# Mutating a minibinder against a TRAM domain protein

The target is a TRAM domain-containing protein from the Haloferacaceae, a family of salt-loving archaea. Its binding site combines a largely hydrophobic strand surface with polar loops and charged edges.

Target sequence, possibly one domain of the protein: MSAPTANKTEAYRRRKKHDARERLQRAAQYNVVIEEEPCESNSGNAKTPIEQVTTFVIPANFSLYRGQSVRVKIVDVGDSHALALAIAVLD

Starting binder, 79 residues: SFDFYRKQAKSPVQGEFLVLGAKLYFKFFGKKPSLKTAKLLQKAFARIMLGEDIDSISEVREYILKHPEEFKKLVKELQ

Here is the predicted structure of the unmutated complex.
Amino acid sequence: MSAPTANKTEAYRRRKKHDARERLQRAAQYNVVIEEEPCESNSGNAKTPIEQVTTFVIPANFSLYRGQSVRVKIVDVGDSHALALAIAVLD
Amino acid sequence: SFDFYRKQAKSPVQGEFLVLGAKLYFKFFGKKPSLKTAKLLQKAFARIMLGEDIDSISEVREYILKHPEEFKKLVKELQ
């Protein structure tokens, strides 16, 4: 009874987690809140999830801080991470 | 090799972007950048993409190859 349901749920969850390209599209824009400001451990990028995909955000010409609302544009999507650039500070 | 820059990033999307920057820097300045400079090149690319409304890494690479003096000037300003 519960075993077949558990297997379907696990396969469904694994498929969704596996392909960030199903969650994000290149050139798409999102309004986000920065969770990690730019730092050396992120290669100089900020970091925040977008549609549950860990996304590194390049500051461009903005000073980005944790908690700041920012509009970003996706420029590359890998298997499980994405790269975006900041295009505007919203607040 | 340029693999050094790829290995500095937590994610392949960041690593390949660092490698692209390092390769372009080497092409125009005749030497490999420091890691600090390679990380700053991400900002140069982002500023060009923002200013030219470019949506992809391949397009910004092509733009820079056609406009090397703009790229070189921006890189010097960031350092």

Target Phe56, Ile58, Val75 and Leu83 form the hydrophobic surface, flanked by the Glu40 to Asn45 loop and by Arg26, Lys73 and Asp76. All structures and all gains or losses described here are computed, not measured. Each variant is made from the best design so far and compared with it.

## Gln14 to Leu and Ile57 to Lys

Binder Gln14, in helix 2, hydrogen-bonds to the backbone of target Asn42 and touches Phe56. Binder Ile57, in helix 4, rests against target Asp76. Carrying both mutations, the modelled complex appears more stable than the starting one, and both are kept.

Leu14 gives up the hydrogen bond but lies against target Asn42 and Phe56, while Lys57 adds a salt bridge to Asp76. Either match could explain the gain: a hydrocarbon beside an aromatic ring, or a positive charge beside a carboxylate.

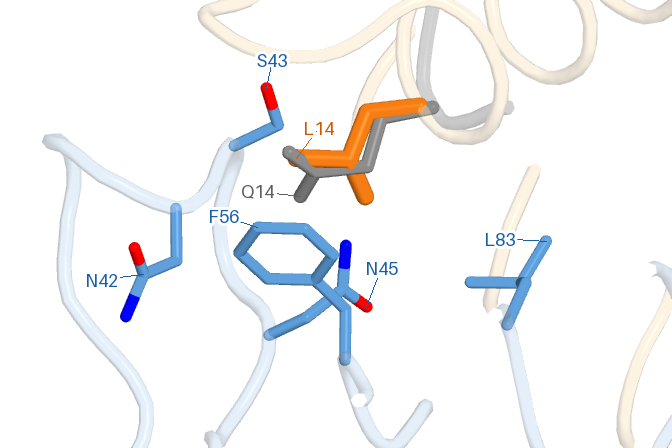
Gln14 to Leu near target Asn42 and Phe56, with the old side chain gray, the new one orange and target residues blue. Only one of the repeated predictions is pictured each time, with dashes for its possible hydrogen bonds; the discussion ignores those that don't recur across predictions.

## Ala46 to Glu and Asp53 to Asn

Binder Ala46, in helix 3, touches target Ala60, and the binder's loop residue Asp53 pairs with target Lys73. If both mutations are applied, predicted binding falls steeply.

No reliable pose emerges. Crowding a charge into a small nonpolar space and removing a salt bridge are both plausible causes.

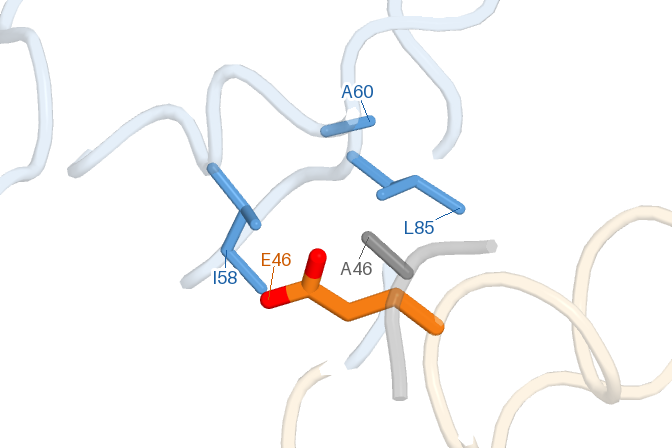
Ala46 to Glu near target Ile58, Ala60 and Leu85.

## Leu50 to Tyr and Asp55 to Trp

Binder Leu50, in helix 3, contacts target Leu85 and Ile87. In the following loop, Asp55 forms a salt bridge with target Arg26. Both become aromatic, and the binder's predicted grip is greatly loosened.

Tyr50 keeps only the Ile87 contact. Trp55 reaches target Val75 and Leu85 but loses the salt bridge, suggesting that added nonpolar contact does not repay these losses.

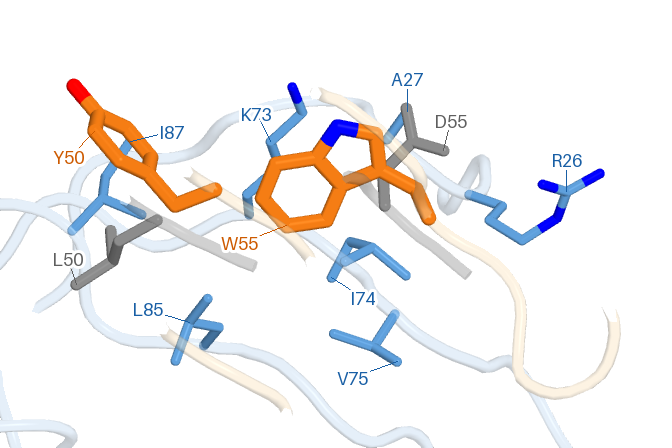
Leu50 to Tyr and Asp55 to Trp near target Arg26, Val75, Leu85 and Ile87.

## Phe17 to Glu and Ile54 to Gln

Binder Phe17, in helix 2, covers target Ile58 and Leu83, while binder Ile54 only grazes target Lys73. With these mutations, the modelled complex appears far less stable.

The binder cannot be placed with confidence. The likelier cause is Glu17, since burying a carboxylate against hydrocarbon is costly.

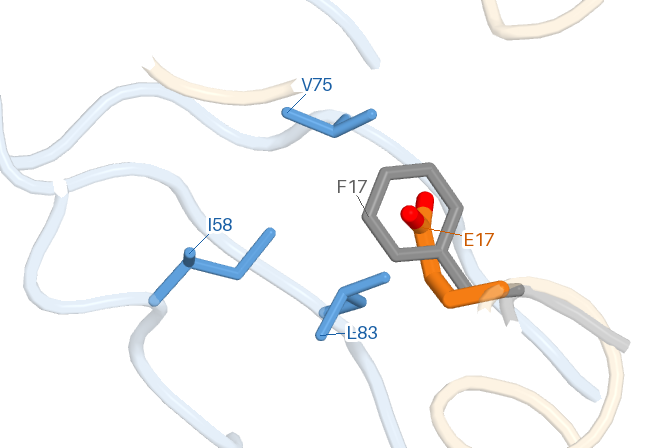
Phe17 to Glu, laid onto the earlier pose, near target Ile58, Val75 and Leu83.

## Gln8 to Tyr and Lys39 to Phe

Binder Gln8, in helix 1, brushes target Ser43. Binder Lys39, in helix 3, touches that serine and forms a salt bridge with target Glu40. If both mutations are made, binding is predicted to rise, and this variant becomes the best design so far.

Tyr8 hydrogen-bonds to the backbone of target Glu40, and Phe39 lies against Glu40 and Ser43. The new bond, the ring's packing or both apparently outweigh the lost salt bridge.

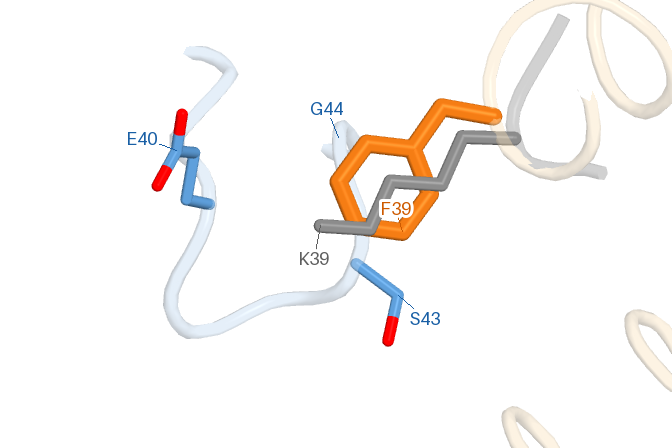
Lys39 to Phe beside target Glu40, Ser43 and Gly44.

## Asp55 to Gln and Lys57 to Arg

Binder Asp55 and Lys57 pair with target Arg26 and Asp76, respectively. Altering both leaves the predicted grip much looser.

Gln55 scarcely reaches Arg26, while Arg57 keeps the salt bridge to Asp76 but not the packing. Losing the negative charge at position 55 is probably part of the cost.

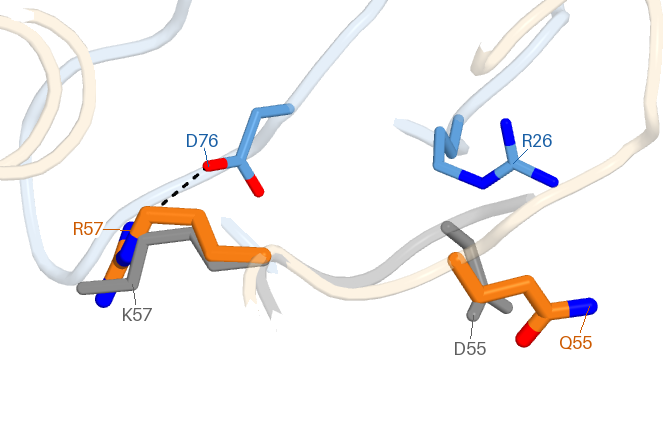
Asp55 to Gln and Lys57 to Arg near target Arg26 and Asp76, with the old binder laid onto the new pose.

## Tyr8 to Asn and Ala9 to Leu

Binder Tyr8 bonds to the backbone of target Glu40, and its neighbor Ala9 skims target Ser43. Carrying these mutations, the complex is predicted to be much less stable.

Asn8 makes no lasting contact, and Leu9 adds none. Asparagine is probably too short to replace tyrosine's hydrogen bond, although leucine may also disturb the binder's loop.

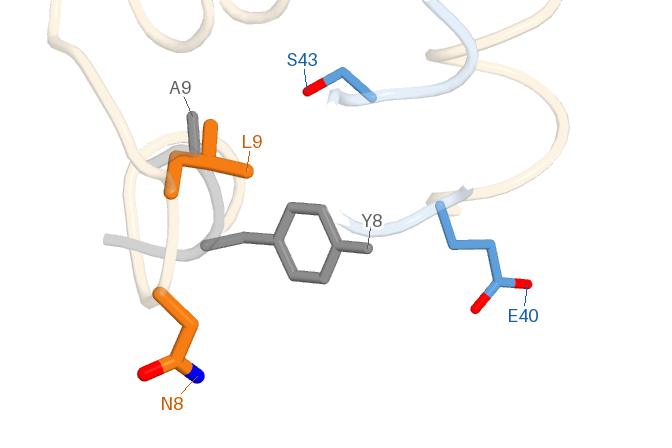
Tyr8 to Asn and Ala9 to Leu near target Glu40 and Ser43.

## Arg47 to Gln and Asp53 to Gln

Binder Arg47, in helix 3, leans on target Asn61, while binder Asp53 pairs with target Lys73. If both become glutamine, computed binding drops sharply.

Both contacts disappear and the binder shifts, also breaking the hydrogen bond from its Lys10 to target Asn42. One or both charged residues may help set the binder's orientation.

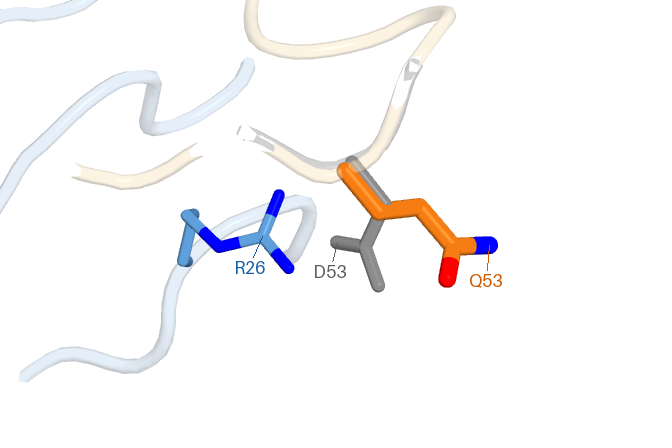
Asp53 to Gln near target Arg26, with the old binder laid onto the new pose.

## Ser11 to Asn and Asp55 to Asn

The binder's loop residue Ser11 hydrogen-bonds to target His81, and its Asp55 pairs with target Arg26. Both become asparagine, and the modelled grip weakens greatly.

Asn11 bonds instead to the backbone of target Ala82, and Asn55 to target Lys73. These neutral hydrogen bonds seem a poor exchange for the original bond and salt bridge.

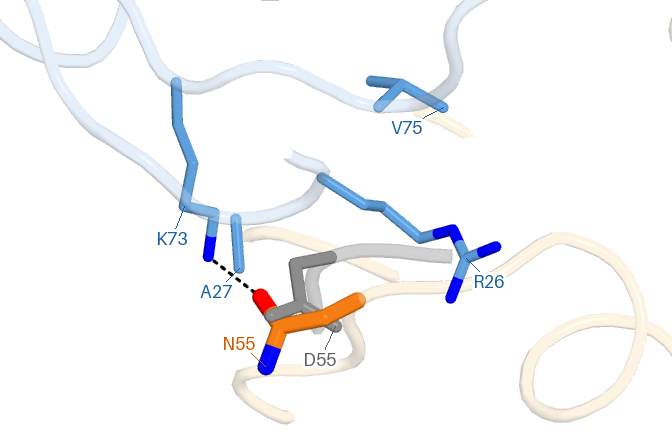
Asp55 to Asn near target Arg26, Ala27 and Lys73.

## Leu18 to Met and Ala46 to Glu

Binder Leu18, in helix 2, has only glancing contact with target Ser43, whereas binder Ala46 nestles against target Ile58 and Ala60. With both mutations, the computed complex appears far less stable.

No dependable pose is found. Glu46 has now accompanied this result with two different partners, which suggests that the position needs a small, uncharged residue.

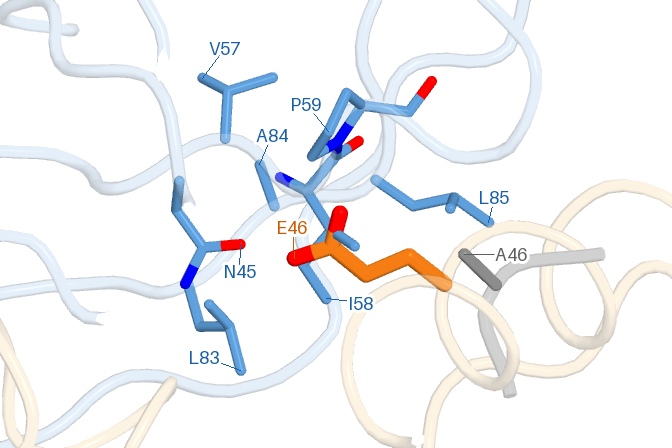
Ala46 to Glu, laid onto the earlier pose, near target Ile58, Leu83 and Leu85.

## Leu14 to Tyr and Asp55 to Glu

Binder Leu14 fits against target Asn42, Ser43 and Phe56, and binder Asp55 against target Arg26, Ala27 and Lys73. If both are enlarged, binding is expected to fall a long way.

The pose is too uncertain to assign contacts. Tyrosine may overfill its space, and glutamate may hold the charge in a less useful place.

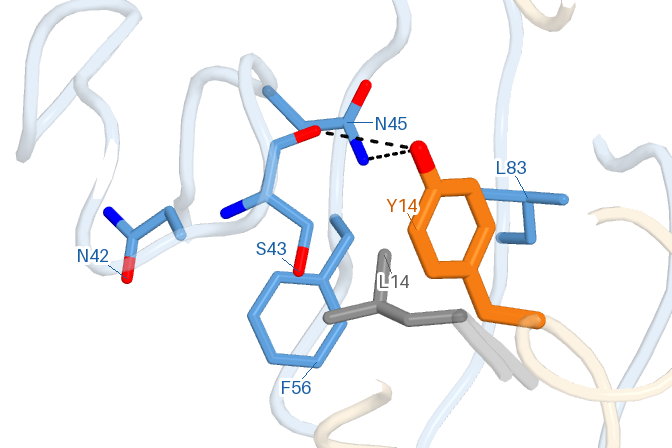
Leu14 to Tyr near target Asn42, Ser43 and Phe56.

## Leu14 to Val and Lys57 to Arg

Binder Leu14 spans target Phe56 and the Asn42 loop, while binder Lys57 pairs with target Asp76. These conservative mutations loosen the predicted grip, though less severely than the preceding pair.

Val14 touches only Phe56, and Arg57 again keeps its salt bridge without the packing. Preserving chemical class is apparently not enough when shape changes.

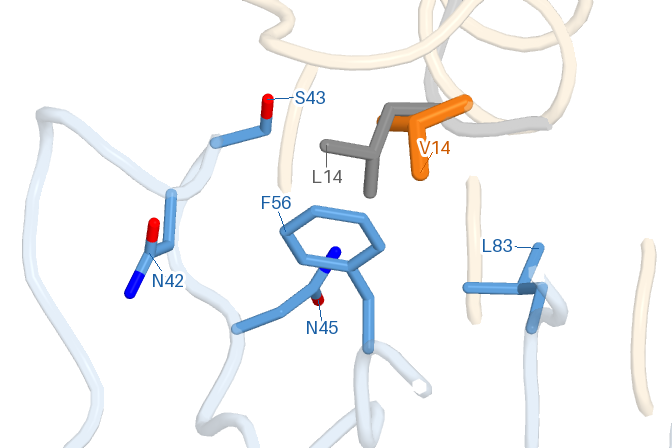
Leu14 to Val near target Asn42, Ser43 and Phe56.

## Lys10 to Arg and Leu18 to Phe

The binder's loop residue Lys10 lies along target Ser41, Asn42 and Phe56, and its Leu18 grazes target Ser43. Carrying both mutations, the modelled complex appears much less stable.

Arg10 still hydrogen-bonds to Asn42 and remains near the like charge of target Lys47, but no longer packs against the loop. Phe18 presses on Ser43, while binder Ser11 loses its bond to target His81. The extra bulk may unsettle this region.

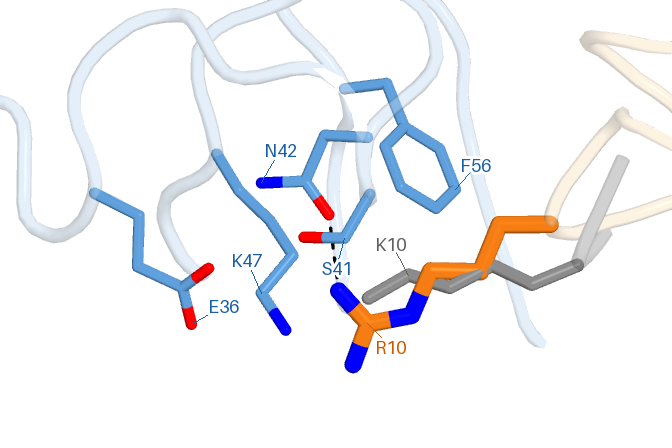
Lys10 to Arg near target Ser41, Asn42, Lys47 and Phe56.

## Lys43 to Gln and Asp55 to Pro

Binder Lys43, in helix 3, just reaches target Pro59 and Ala60, while binder Asp55 pairs with target Arg26. If these mutations are applied, predicted binding declines steeply.

Gln43 meets target Ile58, but Pro55 loses the salt bridge and the pose shifts. Proline's restricted backbone may also reshape the binder's loop.

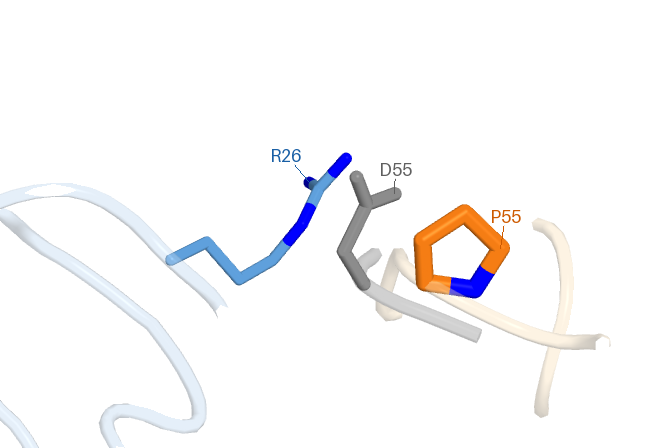
Asp55 to Pro near target Arg26, with the old binder laid onto the new pose.

## Leu14 to Trp and Ser56 to Glu

Binder Leu14 sits between target Phe56 and the Asn42 loop, and binder Ser56 touches target Arg26. Both are replaced, and the predicted grip is greatly loosened.

No trustworthy pose results. Glutamate could in principle suit a nearby arginine, so crowding by tryptophan, as proposed for Tyr14, is the likelier cause.

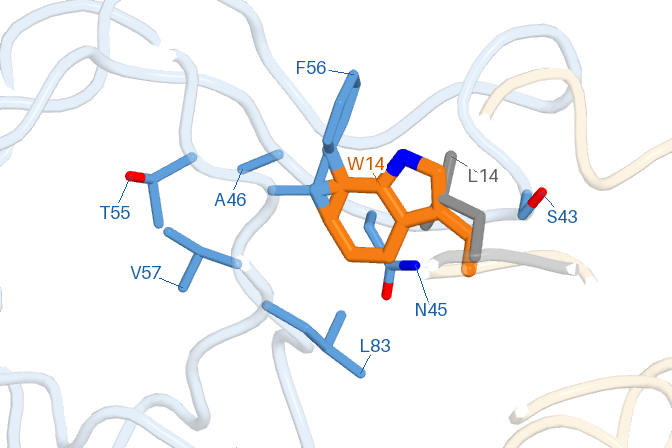
Leu14 to Trp near target Ser43, Asn45, Phe56 and Leu83.

## Ala9 to Tyr and Arg47 to Trp

Binder Ala9 lightly touches target Ser43, and binder Arg47 rests on target Asn61. Carrying both aromatic replacements, the complex is predicted to be far less stable.

The binder's placement is uncertain, so contacts cannot explain the loss.

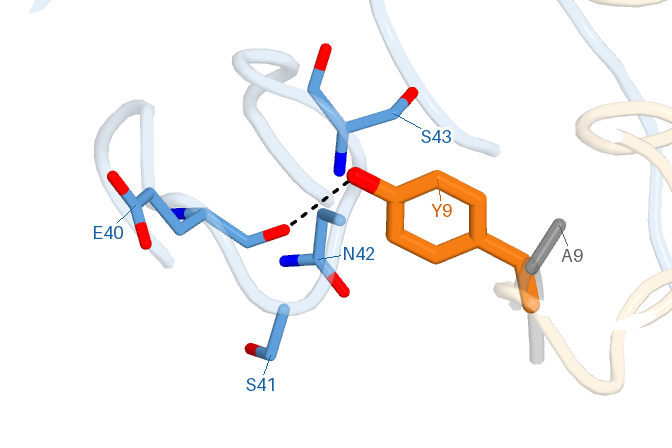
Ala9 to Tyr beside the target loop from Glu40 to Ser43.

## What the target wants from a binder

The best design overall carries Gln8 to Tyr, Gln14 to Leu, Lys39 to Phe and Ile57 to Lys. It has a confidently modelled interface and is predicted to bind better than the starting design.

Final sequence: SFDFYRKYAKSPVLGEFLVLGAKLYFKFFGKKPSLKTAFLLQKAFARIMLGEDIDSKSEVREYILKHPEEFKKLVKELQ

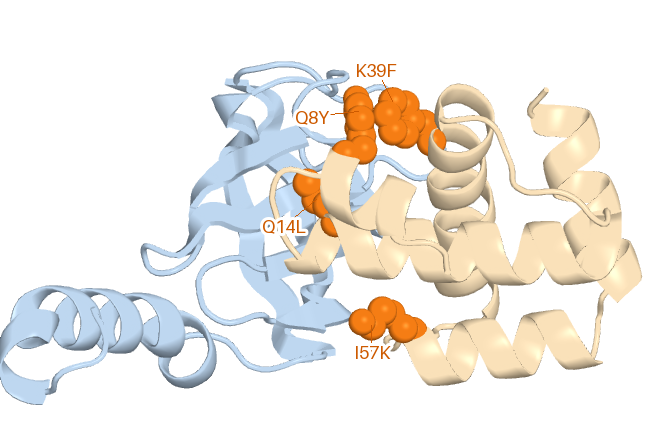
The final complex, with the target pale blue, the binder pale orange and the mutated side chains as orange spheres.

Because mutations come in pairs, preferences at single positions remain inferences. Over the target's strands, the predictions favor a nonpolar binder face with a medium-sized Leu14, an aromatic Phe17, a small Ala46 and an aliphatic Leu50, supported by the untested Val13 and Met49. Along the target's Glu40 loop they favor Tyr8 for a backbone hydrogen bond, Phe39 for packing and Lys10 for both hydrogen bonding and packing, with a small, polar Ser11 nearby at target His81.

At the charged edge, they favor binder Asp53, Asp55 and Lys57 opposite target Lys73, Arg26 and Asp76, respectively. They disfavor replacing either aspartate, placing glutamate at position 17 or 46, shortening Leu14 or making it aromatic, replacing Arg47, and treating arginine as interchangeable with lysine at position 10 or 57.